A binder for this site has to satisfy two kinds of chemistry at once. The surface offers greasy patches made of phenylalanine, leucine, valine and proline, and set among them are lysine, aspartate, asparagine and glutamine, which penalize any polar group or charge left without a partner. The target is a RES domain-containing protein from Bacteroidota, and the binder is a nanobody. Everything said here about structure and binding was computed, not measured, and whether any of these designs truly binds is unknown.

Target sequence: MAYSIIEQQTLDIDVFFKDRVKYIHVASAGGSLPKVISENDINNNAFSIFVESLPSLFEIEINPNLVDLIDLNPNDVDMYLADFVKMAKKGFYSYDKTQLGSFDNRFFHLVARPKGQNRLSIKNNINLLTIDNNLPDDFKQFNLFKFCKKGL

Starting nanobody, the first parent sequence: EVQLVESGGGLVQAGDSLRLSCTASGRTFSIKAMAWFRQAPGKEREFVSVITLDDGSTDYADSVRGRFSISADSAKNTVYLQMNSLKPEDTAVYYCAVTLFPVTDELEDEGVYKHWGQGTQVTVSS

Predicted structure:
């Protein structure tokens, strides 16, 4: 088991995994994670440390709907974006929980994504969880739990 | 911020009609969809109907399809729920809800909606 219910309730966890086409970063924002992640993403902590070593090689796109999604003061927007932009520049599709402060809400949105034809390729010994379904890569909110199933 | 006020609830007899209204105020220019949910005593809140404001498309729970009709008046920031052929099973508190953010296919999921009204009681006697 990678994350207990108490850890999910008390931590904002940077979660890394793959679908069939992309590397994914999700900020849990103190909310529940899909069961496949909370039980099986056992290498996440080690991978997170490795991610800090990755270069910022990608141009990025930021979700144009963020002002409507989140009730942020304009002066705080850059600070909110910093971690998601960092992950996207490293080649991750970077997602956040749409409704903060609601543990059981399952809706997430893409904050920032890499642009262009190049794809992140990682060669290391850390096996990431791979899920069977591809997450949406548009700028609309979606139910993360419907996509996060074990790959077969 | 968006604030929602429902009105039009009341006590009616089975077979009667009733029209609910929900008026939005505040930052209404961002509203993407407006929906009705209902909660009967001792039951979970359930989806009733939704209207998408960009194209006017509508959807309904199976239990009300053909009896209820949702419409919007964008000039008044108001959505209506026309409830015909009411049954005792329709007795519930009816809530208006809105989302400010686009969603692909899950408008019936209450988790999509950030802003909720306080509800209006509908009671249908046999």
């Amino acid at each position: 088991m990678a994350y207990s219910i108490i850890e999910q309730q008390t931590l904002d966890i940077d979660v890394f995994f793959k679908d069939r086409v992309k590397y994914i970063h999700v900020a849990s924002a103190g909310g529940s994670l899909p069961k496949v992640i909370s039980e099986n993403d056992i290498n996440n902590n080690a991978f997170s440390i490795f991610v800090e070593s990755l270069p910022s090689l990608f141009e990025i796109e930021i979700n144009p709907n963020l002002v409507d999604l989140i009730d942020l003061n304009p002066n705080d927007v850059d600070m909110y974006l910093a971690d998601f932009v960092k992950m996207a520049k490293k080649g991750f599709y970077s997602y956040d929980k749409t409704q903060l402060g609601s543990f059981d809400n399952r809706f997430f949105h893409l904050v920032a994504r890499p642009k262009g034809q190049n794809r992140l390729s990682i060669k290391n010994n850390i096996n990431l969880l791979t899920i069977d379904n591809n997450l949406p890569d548009d700028f609309k909110q979606f139910n993360l739990f419907k996509f996060c199933k074990k790959g077969l | 911020e968006v604030q929602l006020v429902e009105s039009g609830g009341g006590l009616v007899q089975a077979g009667d009609s009733l029209r609910l209204s929900c008026t939005a105020s505040g930052r209404t220019f961002s509203i993407k969809a407006m929906a009705w949910f209902r909660q009967a005593p001792g039951k979970e809140r359930e989806f009733v109907s939704v209207i998408t404001l960009d194209d006017g498309s509508t959807d309904y729970a199976d239990s009300v399809r053909g009896r209820f009709s949702i419409s919007a008046d964008s000039a008044k920031n108001t959505v209506y729920l026309q409830m015909n052929s009411l049954k005792p099973e329709d007795t519930a508190v009816y809530y208006c809800a809105v989302t400010l953010f686009p969603v692909t296919d899950e408008l019936e999921d209450e988790g999509v909606y950030k802003h909720w009204g306080q509800g209006t009681q509908v009671t249908v006697s046999s």

Residues are numbered sequentially along each chain. In the starting model, the binder's long CDR3 loop made most of the contacts, with CDR1 alongside.

### Step 1: Arg27, Leu100, Val103 and Asp109

Four edits came together: Arg27 to Leu in CDR1, and Leu100 to Asn, Val103 to Tyr and Asp109 to Ser in CDR3. In the parent sequence, Arg27 lightly touched the target's Val67 and Asp71, and Leu100 brushed its Asp68. Val103 packed against the target's Gln141, and Asp109 against its Phe107.

The modelled interface deteriorated severely. The binder no longer settled in one place, so there are no new contacts to compare. Leu27 gives up a positive charge near an aspartate, which may have hurt, but the edits cannot be separated. The parent sequence stayed as it was.

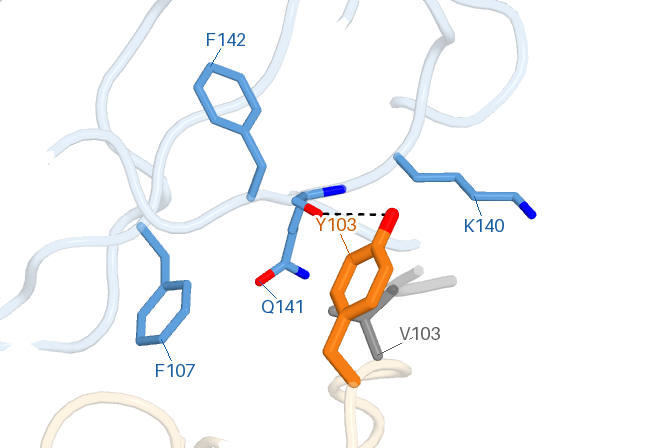
Val103 to Tyr in close-up, with the old side chain gray, the new one orange, and the target's Phe107, Lys140, Gln141 and Phe142 blue. Here and below, any dashes link polar atoms that lie close in one sampled model; the description keeps to bonds found in a majority of the models.

### Step 2: Phe101, Glu106, Gly111 and Val112

The edits were Phe101 to Leu, Glu106 to His, Gly111 to Leu and Val112 to Glu, all in CDR3. Phe101 had packed among the target's Asn65, Leu69, His109, Phe139, Lys140 and Gln141. Glu106 had formed a salt bridge with the target's Lys146 and packed on Phe107. Gly111 had made backbone hydrogen bonds to Gln99 and Asn105, and Val112 had rested on Phe107.

Predicted binding was far weaker, with no dependable placement of the binder. Exchanging Glu106 for His removes the negative charge that had paired with Lys146, a plausible contributor among four. The starting design remained the parent sequence.

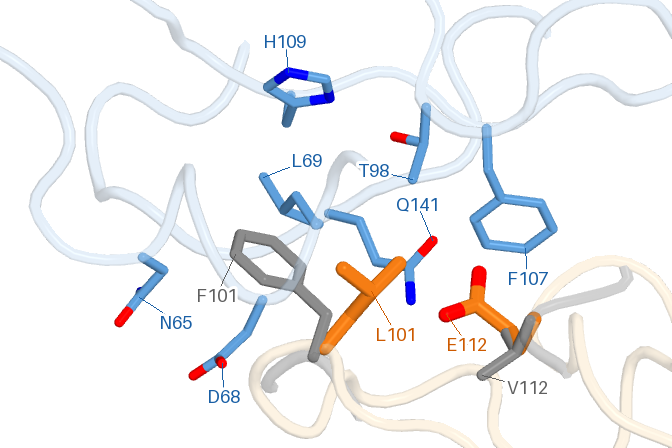
Phe101 to Leu and Val112 to Glu, laid onto the earlier design's pose, with the target's Asn65, Asp68, Leu69, Thr98, Phe107, His109 and Gln141.

### Step 3: Ser30, Phe101, Val103 and Gly111

Here Ser30 in CDR1 became Val, while in CDR3 Phe101 became His, Val103 became Leu and Gly111 became Ile. Ser30 had hydrogen-bonded to the target's Asp68. The other three had their earlier roles: Phe101 in the patch around Asn65 and His109, Val103 against Gln141, and Gly111 bonding through its backbone to Gln99 and Asn105.

This variant was predicted to bind much worse, again without a stable docked arrangement. Val30 has no side-chain group for hydrogen bonding, which may have mattered, though the result belongs to the whole set. The parent sequence did not change.

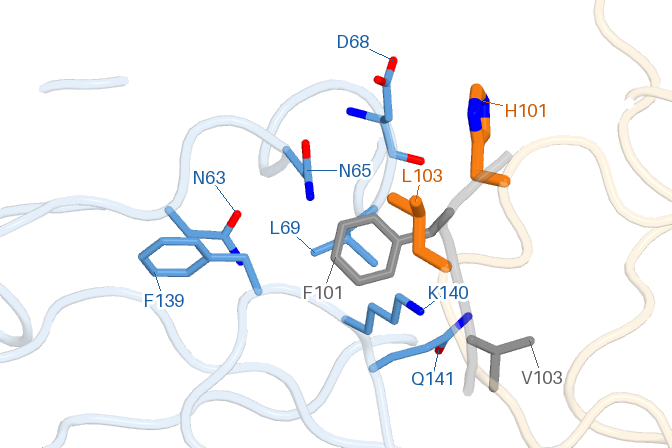
Phe101 to His and Val103 to Leu, with the target's Asn63, Asn65, Asp68, Leu69, Phe139, Lys140 and Gln141.

### Step 4: Val112

A single edit, Val112 to Ala, trimmed the CDR3 side chain that packed on the target's Phe107.

Predicted binding was essentially unchanged, so the edit was not carried forward. Ala112 still lay against Phe107, and its backbone gained a hydrogen bond to Gln141. Nearby, the binder's Thr104 formed a hydrogen bond to the backbone of Gln141. Ala is smaller but still apolar, which probably explains why it was tolerated beside an aromatic ring.

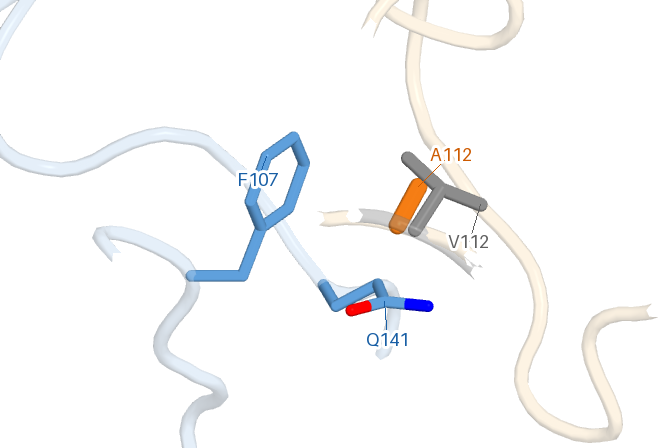
Val112 to Ala, with the target's Phe107 and Gln141.

### Step 5: Asp109

Asp109 to Trp placed a large aromatic side chain in CDR3 where a small acidic one had packed on the target's Phe107.

The edited binder was expected to be far weaker, and the model lost its definite docking position. Trp is much bulkier than Asp and carries no negative charge; either difference could be responsible. The parent sequence was retained.

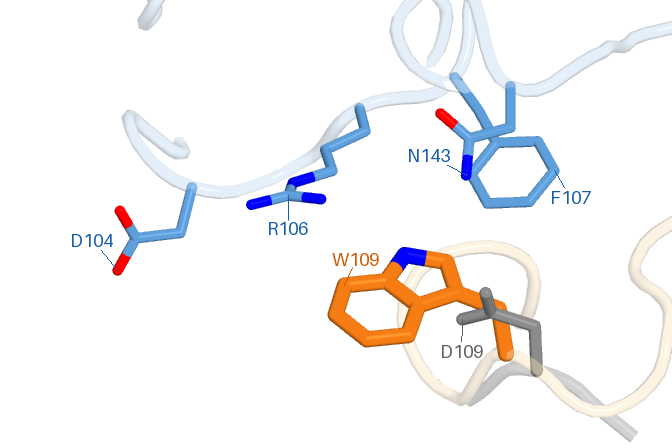
Asp109 to Trp, with the target's Asp104, Arg106, Phe107 and Asn143.

### Step 6: Leu100, Pro102, Val103 and Thr104

Four CDR3 neighbors changed: Leu100 to His, Pro102 to Asn, Val103 to Ser and Thr104 to Tyr. Leu100 had only grazed the target's Asp68. Pro102 had packed on Asn65 and Lys140 while sharing a backbone-to-backbone hydrogen bond with Gln141. Val103 had packed on Gln141, and Thr104 had made slight contact with Asp138, Lys140 and Gln141.

The modelled interface fell apart, a large loss. Three of the edits replaced apolar side chains with polar ones, which may have weakened packing, but this step alone cannot say which edit did the harm. The parent sequence still stood.

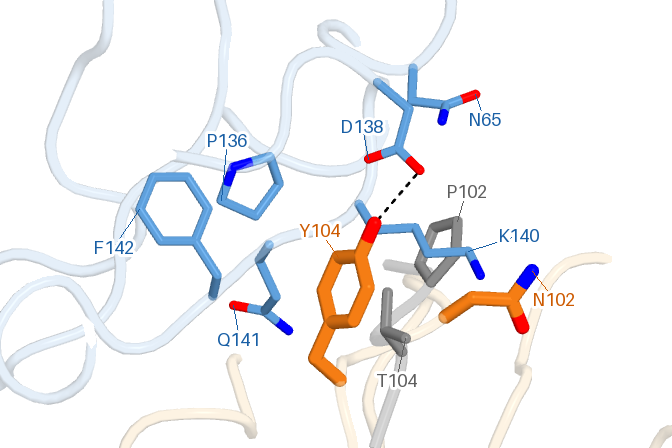
Thr104 to Tyr and Pro102 to Asn, with the target's Asn65, Pro136, Asp138, Lys140, Gln141 and Phe142.

### Step 7: Lys114

Lys114 to Gln removed a positive charge near the end of CDR3. The lysine had made only light contact with the target's Leu69, Asp71 and Gln99.

Predicted binding held level, and the edit was not kept. Gln114 packed on Gln99. Elsewhere in the binder, Leu100 now packed on the target's Leu69 and Phe101 on its Leu66, while Ser30 lost its hydrogen bond to Asp68. The lysine's charge had no firm partner in this model, which may be why losing it cost little.

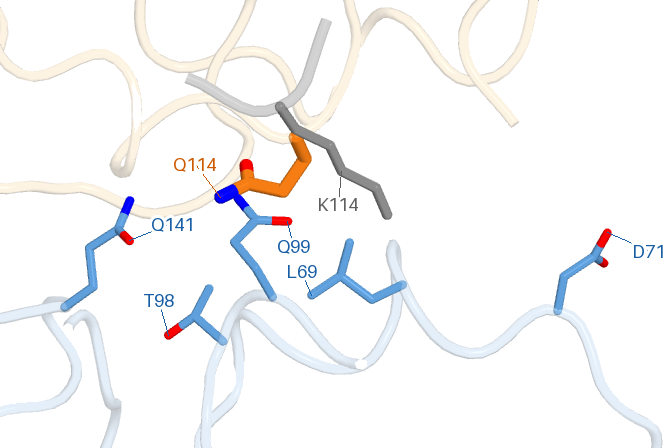
Lys114 to Gln, with the target's Leu69, Asp71, Thr98, Gln99 and Gln141.

### Step 8: Phe101

Phe101 to Leu, part of the set in Step 2, was now tried alone. The phenylalanine had packed on the target's Asn65, Leu69, His109, Phe139, Lys140 and Gln141.

The result was about even with the parent sequence, which stayed in place. Leu101 kept its packing on Asn65, Leu69, His109 and Gln141, gave up Phe139 and Lys140, and gained a backbone hydrogen bond to Gln141. An apolar side chain of either shape appears acceptable here. The failure in Step 2 therefore probably needed at least one of its other edits.

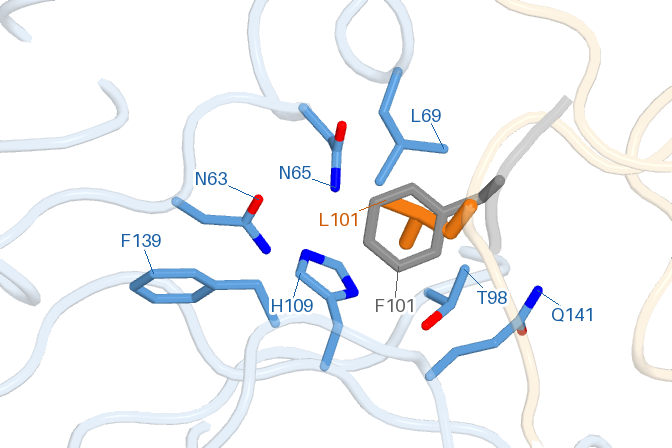
Phe101 to Leu, with the target's Asn63, Asn65, Leu69, Thr98, His109, Phe139 and Gln141.

### Step 9: Thr104

Thr104 to Tyr, previously seen within Step 6, was also tested alone. The threonine had only skimmed the target's Asp138, Lys140 and Gln141.

Predicted binding improved greatly, and the Tyr104 design became the new parent sequence. Tyr104 packed on the target's Pro136, Asp138, Phe142 and Phe147, and shared a backbone-to-backbone hydrogen bond with Gln141. The binder's Val112 also came to pack on Gln141, and its Glu1 no longer sat close to the like-charged Asp71. The likely reason is that an aromatic ring suits this greasy pocket of proline and phenylalanines far better than a small threonine does.

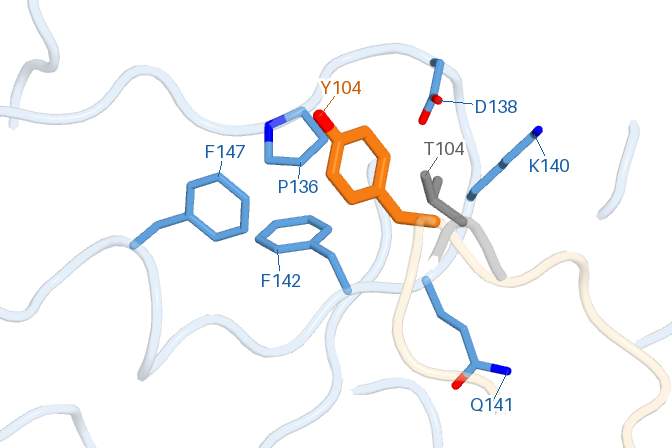
Thr104 to Tyr, with the target's Pro136, Asp138, Lys140, Gln141, Phe142 and Phe147.

### Step 10: Val112

Val112 to Ser put a small polar side chain in place of an apolar one. In the new parent sequence, Val112 packed on the target's Phe107 and Gln141 and made a backbone hydrogen bond to Gln141.

The variant was predicted to be a much weaker binder and was set aside. Ser112 kept the packing on Phe107 and the backbone hydrogen bond, but not the packing on Gln141. The binder's Arg27 gained a salt bridge with Asp68, while its Phe101 lost contact with Thr98. Since the smaller Ala had been tolerated in Step 4, the hydroxyl's polarity is a likelier culprit than lost size.

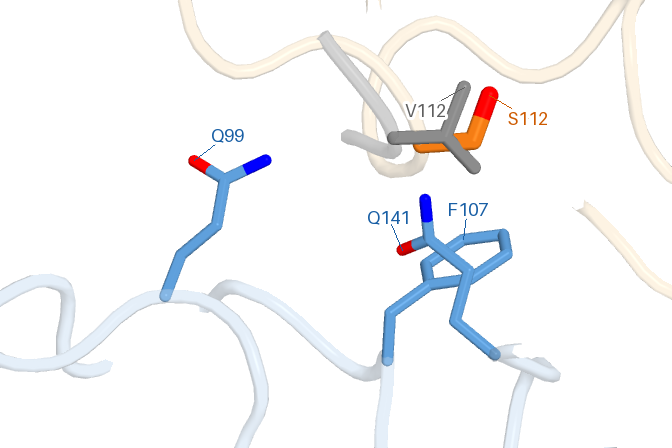
Val112 to Ser, with the target's Gln99, Phe107 and Gln141.

### Step 11: Ser30, Leu100, Val103 and Glu106

The edits were Ser30 to Tyr in CDR1, with Leu100 to Ile, Val103 to Phe and Glu106 to Asp in CDR3. Ser30 had packed on and hydrogen-bonded to the target's Asp68, which Leu100 lightly touched. Val103 had packed on Gln141, and Glu106 had packed on Phe107 and paired with Lys146.

The modelled interface deteriorated drastically, leaving no reliable contacts to read. Tyr30 and Phe103 both add considerable bulk, a possible cause that this combination cannot confirm. The Tyr104 design remained the parent sequence.

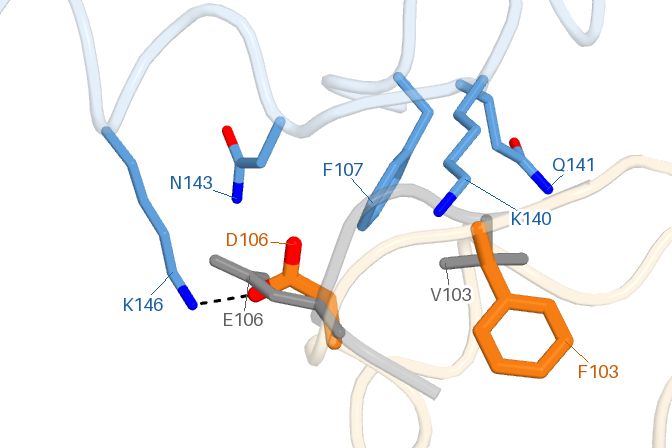
Glu106 to Asp and Val103 to Phe, with the target's Phe107, Lys140, Gln141, Asn143 and Lys146.

### Step 12: Phe29, Ala33, Glu106 and Val112

This set joined Phe29 to Ser and Ala33 to Leu in CDR1 with Glu106 to Asp and Val112 to Ala in CDR3. Phe29 had barely reached the target's Asp68, and Ala33 had no lasting target contact. Glu106 had its packing on Phe107 and salt bridge with Lys146; Val112 packed on Phe107 and Gln141.

Predicted binding was stronger, by a clear margin, and all four edits entered the parent sequence. Asp106 preserved both of the glutamate's contacts, consistent with its having the same charge. Ala112 kept Phe107 and the backbone hydrogen bond to Gln141, but no longer packed on Gln141. Neither Ser29 nor Leu33 held a steady target contact. These contacts do not explain the gain, and it cannot be assigned to one edit.

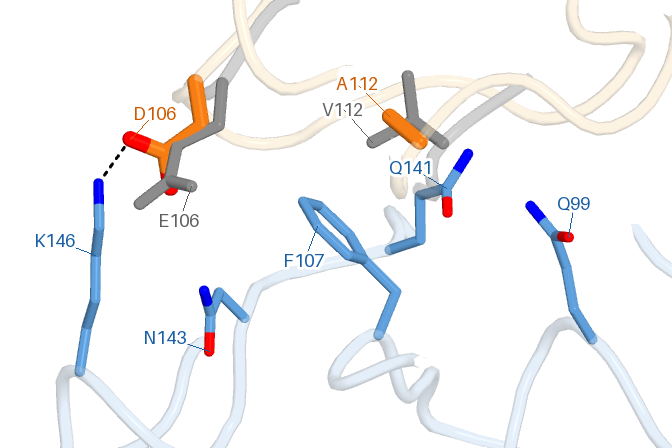
Glu106 to Asp and Val112 to Ala, with the target's Gln99, Phe107, Gln141, Asn143 and Lys146.

### Step 13: Val103

Val103 to Ser isolated a position that had so far changed only in groups. The valine had packed on the target's Gln141.

The edited design was expected to bind far less well, so Val103 stayed. Ser103 exchanged that packing for a hydrogen bond to Gln141. The binder's Leu100 gained packing on Asp68, but Thr99 lost its hydrogen bond to Gln141, and Phe101 lost both its packing on His109 and its backbone hydrogen bond to Gln141. A small polar side chain probably could not replace valine's apolar packing.

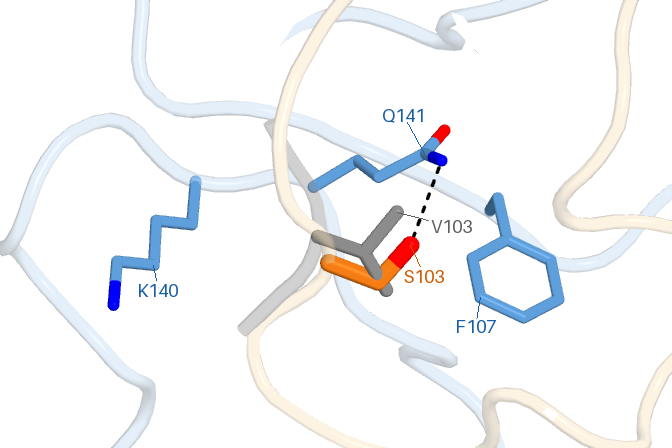
Val103 to Ser, with the target's Phe107, Lys140 and Gln141.

### Step 14: Gly111

Gly111 to Val added a side chain at a CDR3 position whose backbone had bonded to the target's Gln99 and Asn105.

Predicted binding was sharply reduced, and glycine was retained. Val111 packed on Asn105 and Phe107 and kept the backbone hydrogen bond to Gln99, but lost the one to Asn105. The added bulk may have disturbed a close backbone contact.

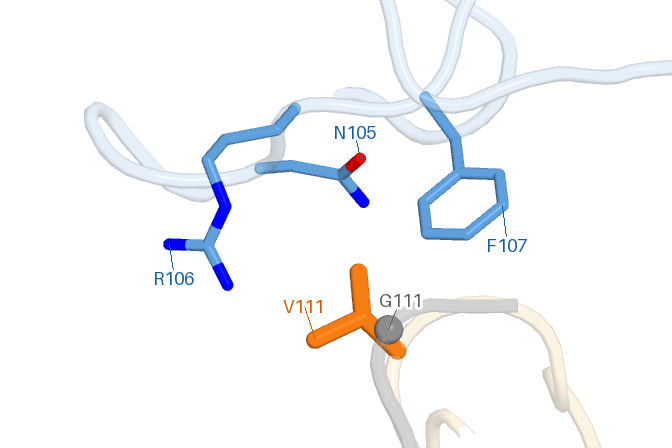
Gly111 to Val, with the target's Asn105, Arg106 and Phe107.

### Step 15: Leu107

Leu107 to Glu changed a CDR3 residue that had no steady contact with the target.

The modelled interface improved plainly, and Glu107 joined the parent sequence. The new side chain did not touch the target either. Elsewhere, the binder's Leu100 gained packing on Val67, and Phe101 gained Lys140 but lost Leu69. These small shifts do not clearly account for the gain. A charged residue may simply suit an exposed position better than leucine.

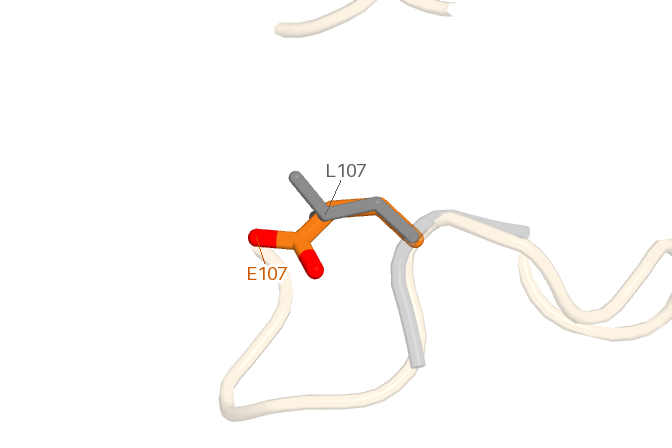
Leu107 to Glu, where no target residue is close enough to be drawn.

### Step 16: Ala112

Ala112 to His introduced a larger, polar ring. The alanine had packed on the target's Phe107 and made a backbone hydrogen bond to Gln141.

The histidine variant was predicted to bind much worse, and Ala112 was kept. His112 packed on Phe107 and Gln141, but its backbone now bonded to Gln99 instead of Gln141. Among other binder residues, Arg27 gained a hydrogen bond to the backbone of Asp68, Ser30 packed on Asp68, and Phe101 on Leu69, while Leu100 lost Val67. Histidine's size and polarity both fit this spot poorly, it seems.

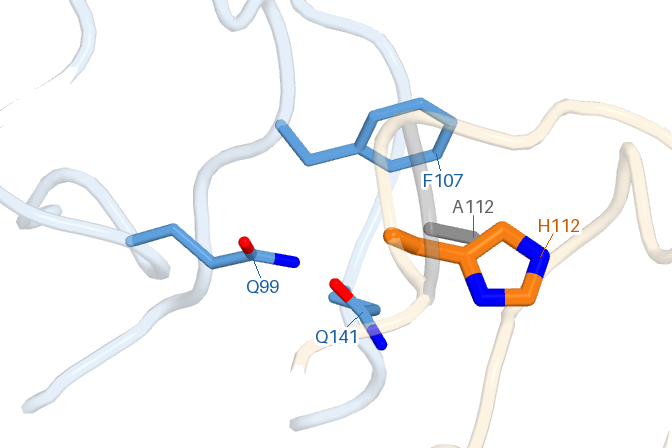
Ala112 to His, with the target's Gln99, Phe107 and Gln141.

### Step 17: Leu100

Leu100 to Gly removed the side chain that packed on the target's Val67.

Predicted binding was weaker, a plain but not extreme loss, and leucine stayed. Gly100 had no steady target contact, and the binder's Lys114 stopped packing on Gln99. The lost apolar contact with Val67 is the simplest explanation.

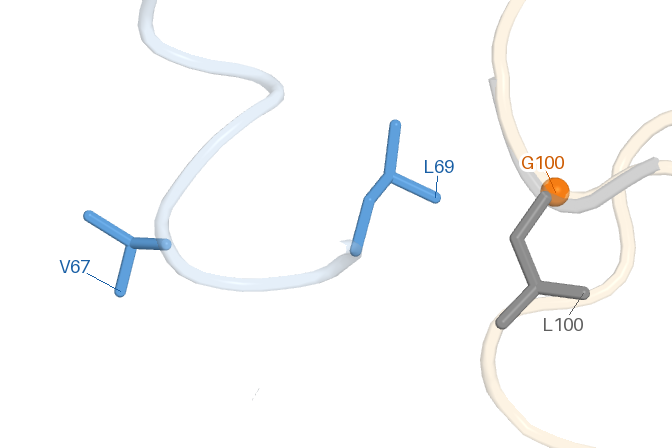
Leu100 to Gly, with the target's Val67 and Leu69.

### Step 18: Ala112

Ala112 to Tyr tried a large aromatic side chain where alanine packed on Phe107 and bonded through its backbone to Gln141.

The design was expected to be a far weaker binder, and the edit was rejected. Tyr112 packed on the target's Phe107, Gln141 and Phe142, and its side chain hydrogen-bonded to the backbone of Asn143. Meanwhile, the binder's Arg27 lost its salt bridge with Asp71, Leu100 lost Val67, and Phe101 lost Lys140. The tyrosine's bulk probably displaced more useful contacts than it supplied.

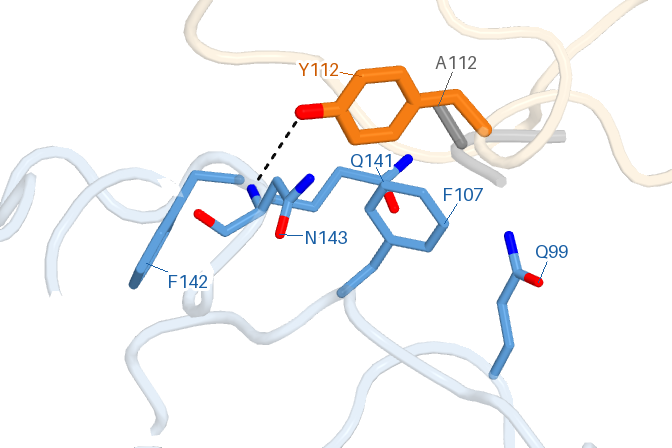
Ala112 to Tyr, with the target's Gln99, Phe107, Gln141, Phe142 and Asn143.

### What this target wants from a binder

The best design overall was the parent sequence left by Step 15. It carries Ser29, Leu33, Tyr104, Asp106, Glu107 and Ala112, and was predicted to bind far better than the starting nanobody.

Final nanobody: EVQLVESGGGLVQAGDSLRLSCTASGRTSSIKLMAWFRQAPGKEREFVSVITLDDGSTDYADSVRGRFSISADSAKNTVYLQMNSLKPEDTAVYYCAVTLFPVYDDEEDEGAYKHWGQGTQVTVSS

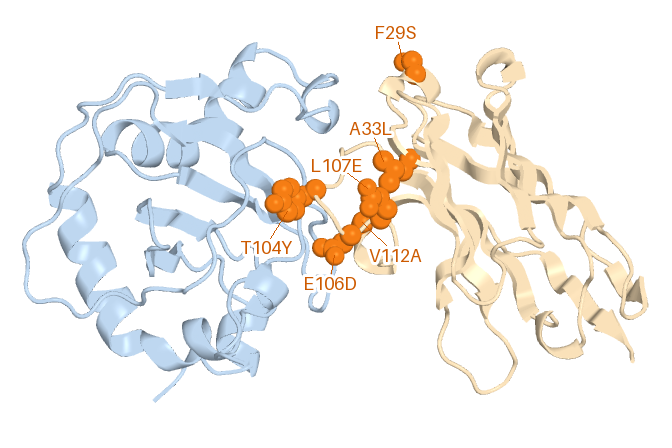
The whole final complex, with the target pale blue, the binder pale orange, and the side chains that differ from the start shown as orange spheres.

The predictions favor a CDR3 that meets the greasy patches with apolar groups and reserves charge for places where a partner waits. Position 104 gives the clearest lesson: an aromatic tyrosine suits the pocket formed by the target's Pro136, Phe142 and Phe147. Position 103 favors valine against Gln141; serine alone was costly, and Tyr, Leu and Phe appeared only in failed groups. Position 101 accepts Phe or Leu, and position 100 favors leucine over glycine.

Beside the target's Phe107, position 112 wants a small, apolar side chain. Val and Ala served, while Ser, His and Tyr each failed alone. Position 111 should stay glycine, and Asp109 should not become Trp. At position 106, an acid can pair with the target's Lys146; Asp kept that pairing within a successful set, though its own effect was never isolated. Lys114 can become Gln at little predicted cost, although in the final model the lysine forms a salt bridge with Asp68.

Some questions stay open. Glu107 helped without touching the target, and the CDR1 edits were never tested singly, so the value of Ser29 and Leu33 is uncertain, as is the harm from changing Arg27 or Ser30. Above all, the predictions advise against judging an edit by its new contacts alone: Tyr112 and Ser103 both gained hydrogen bonds, yet both were predicted to weaken binding severely.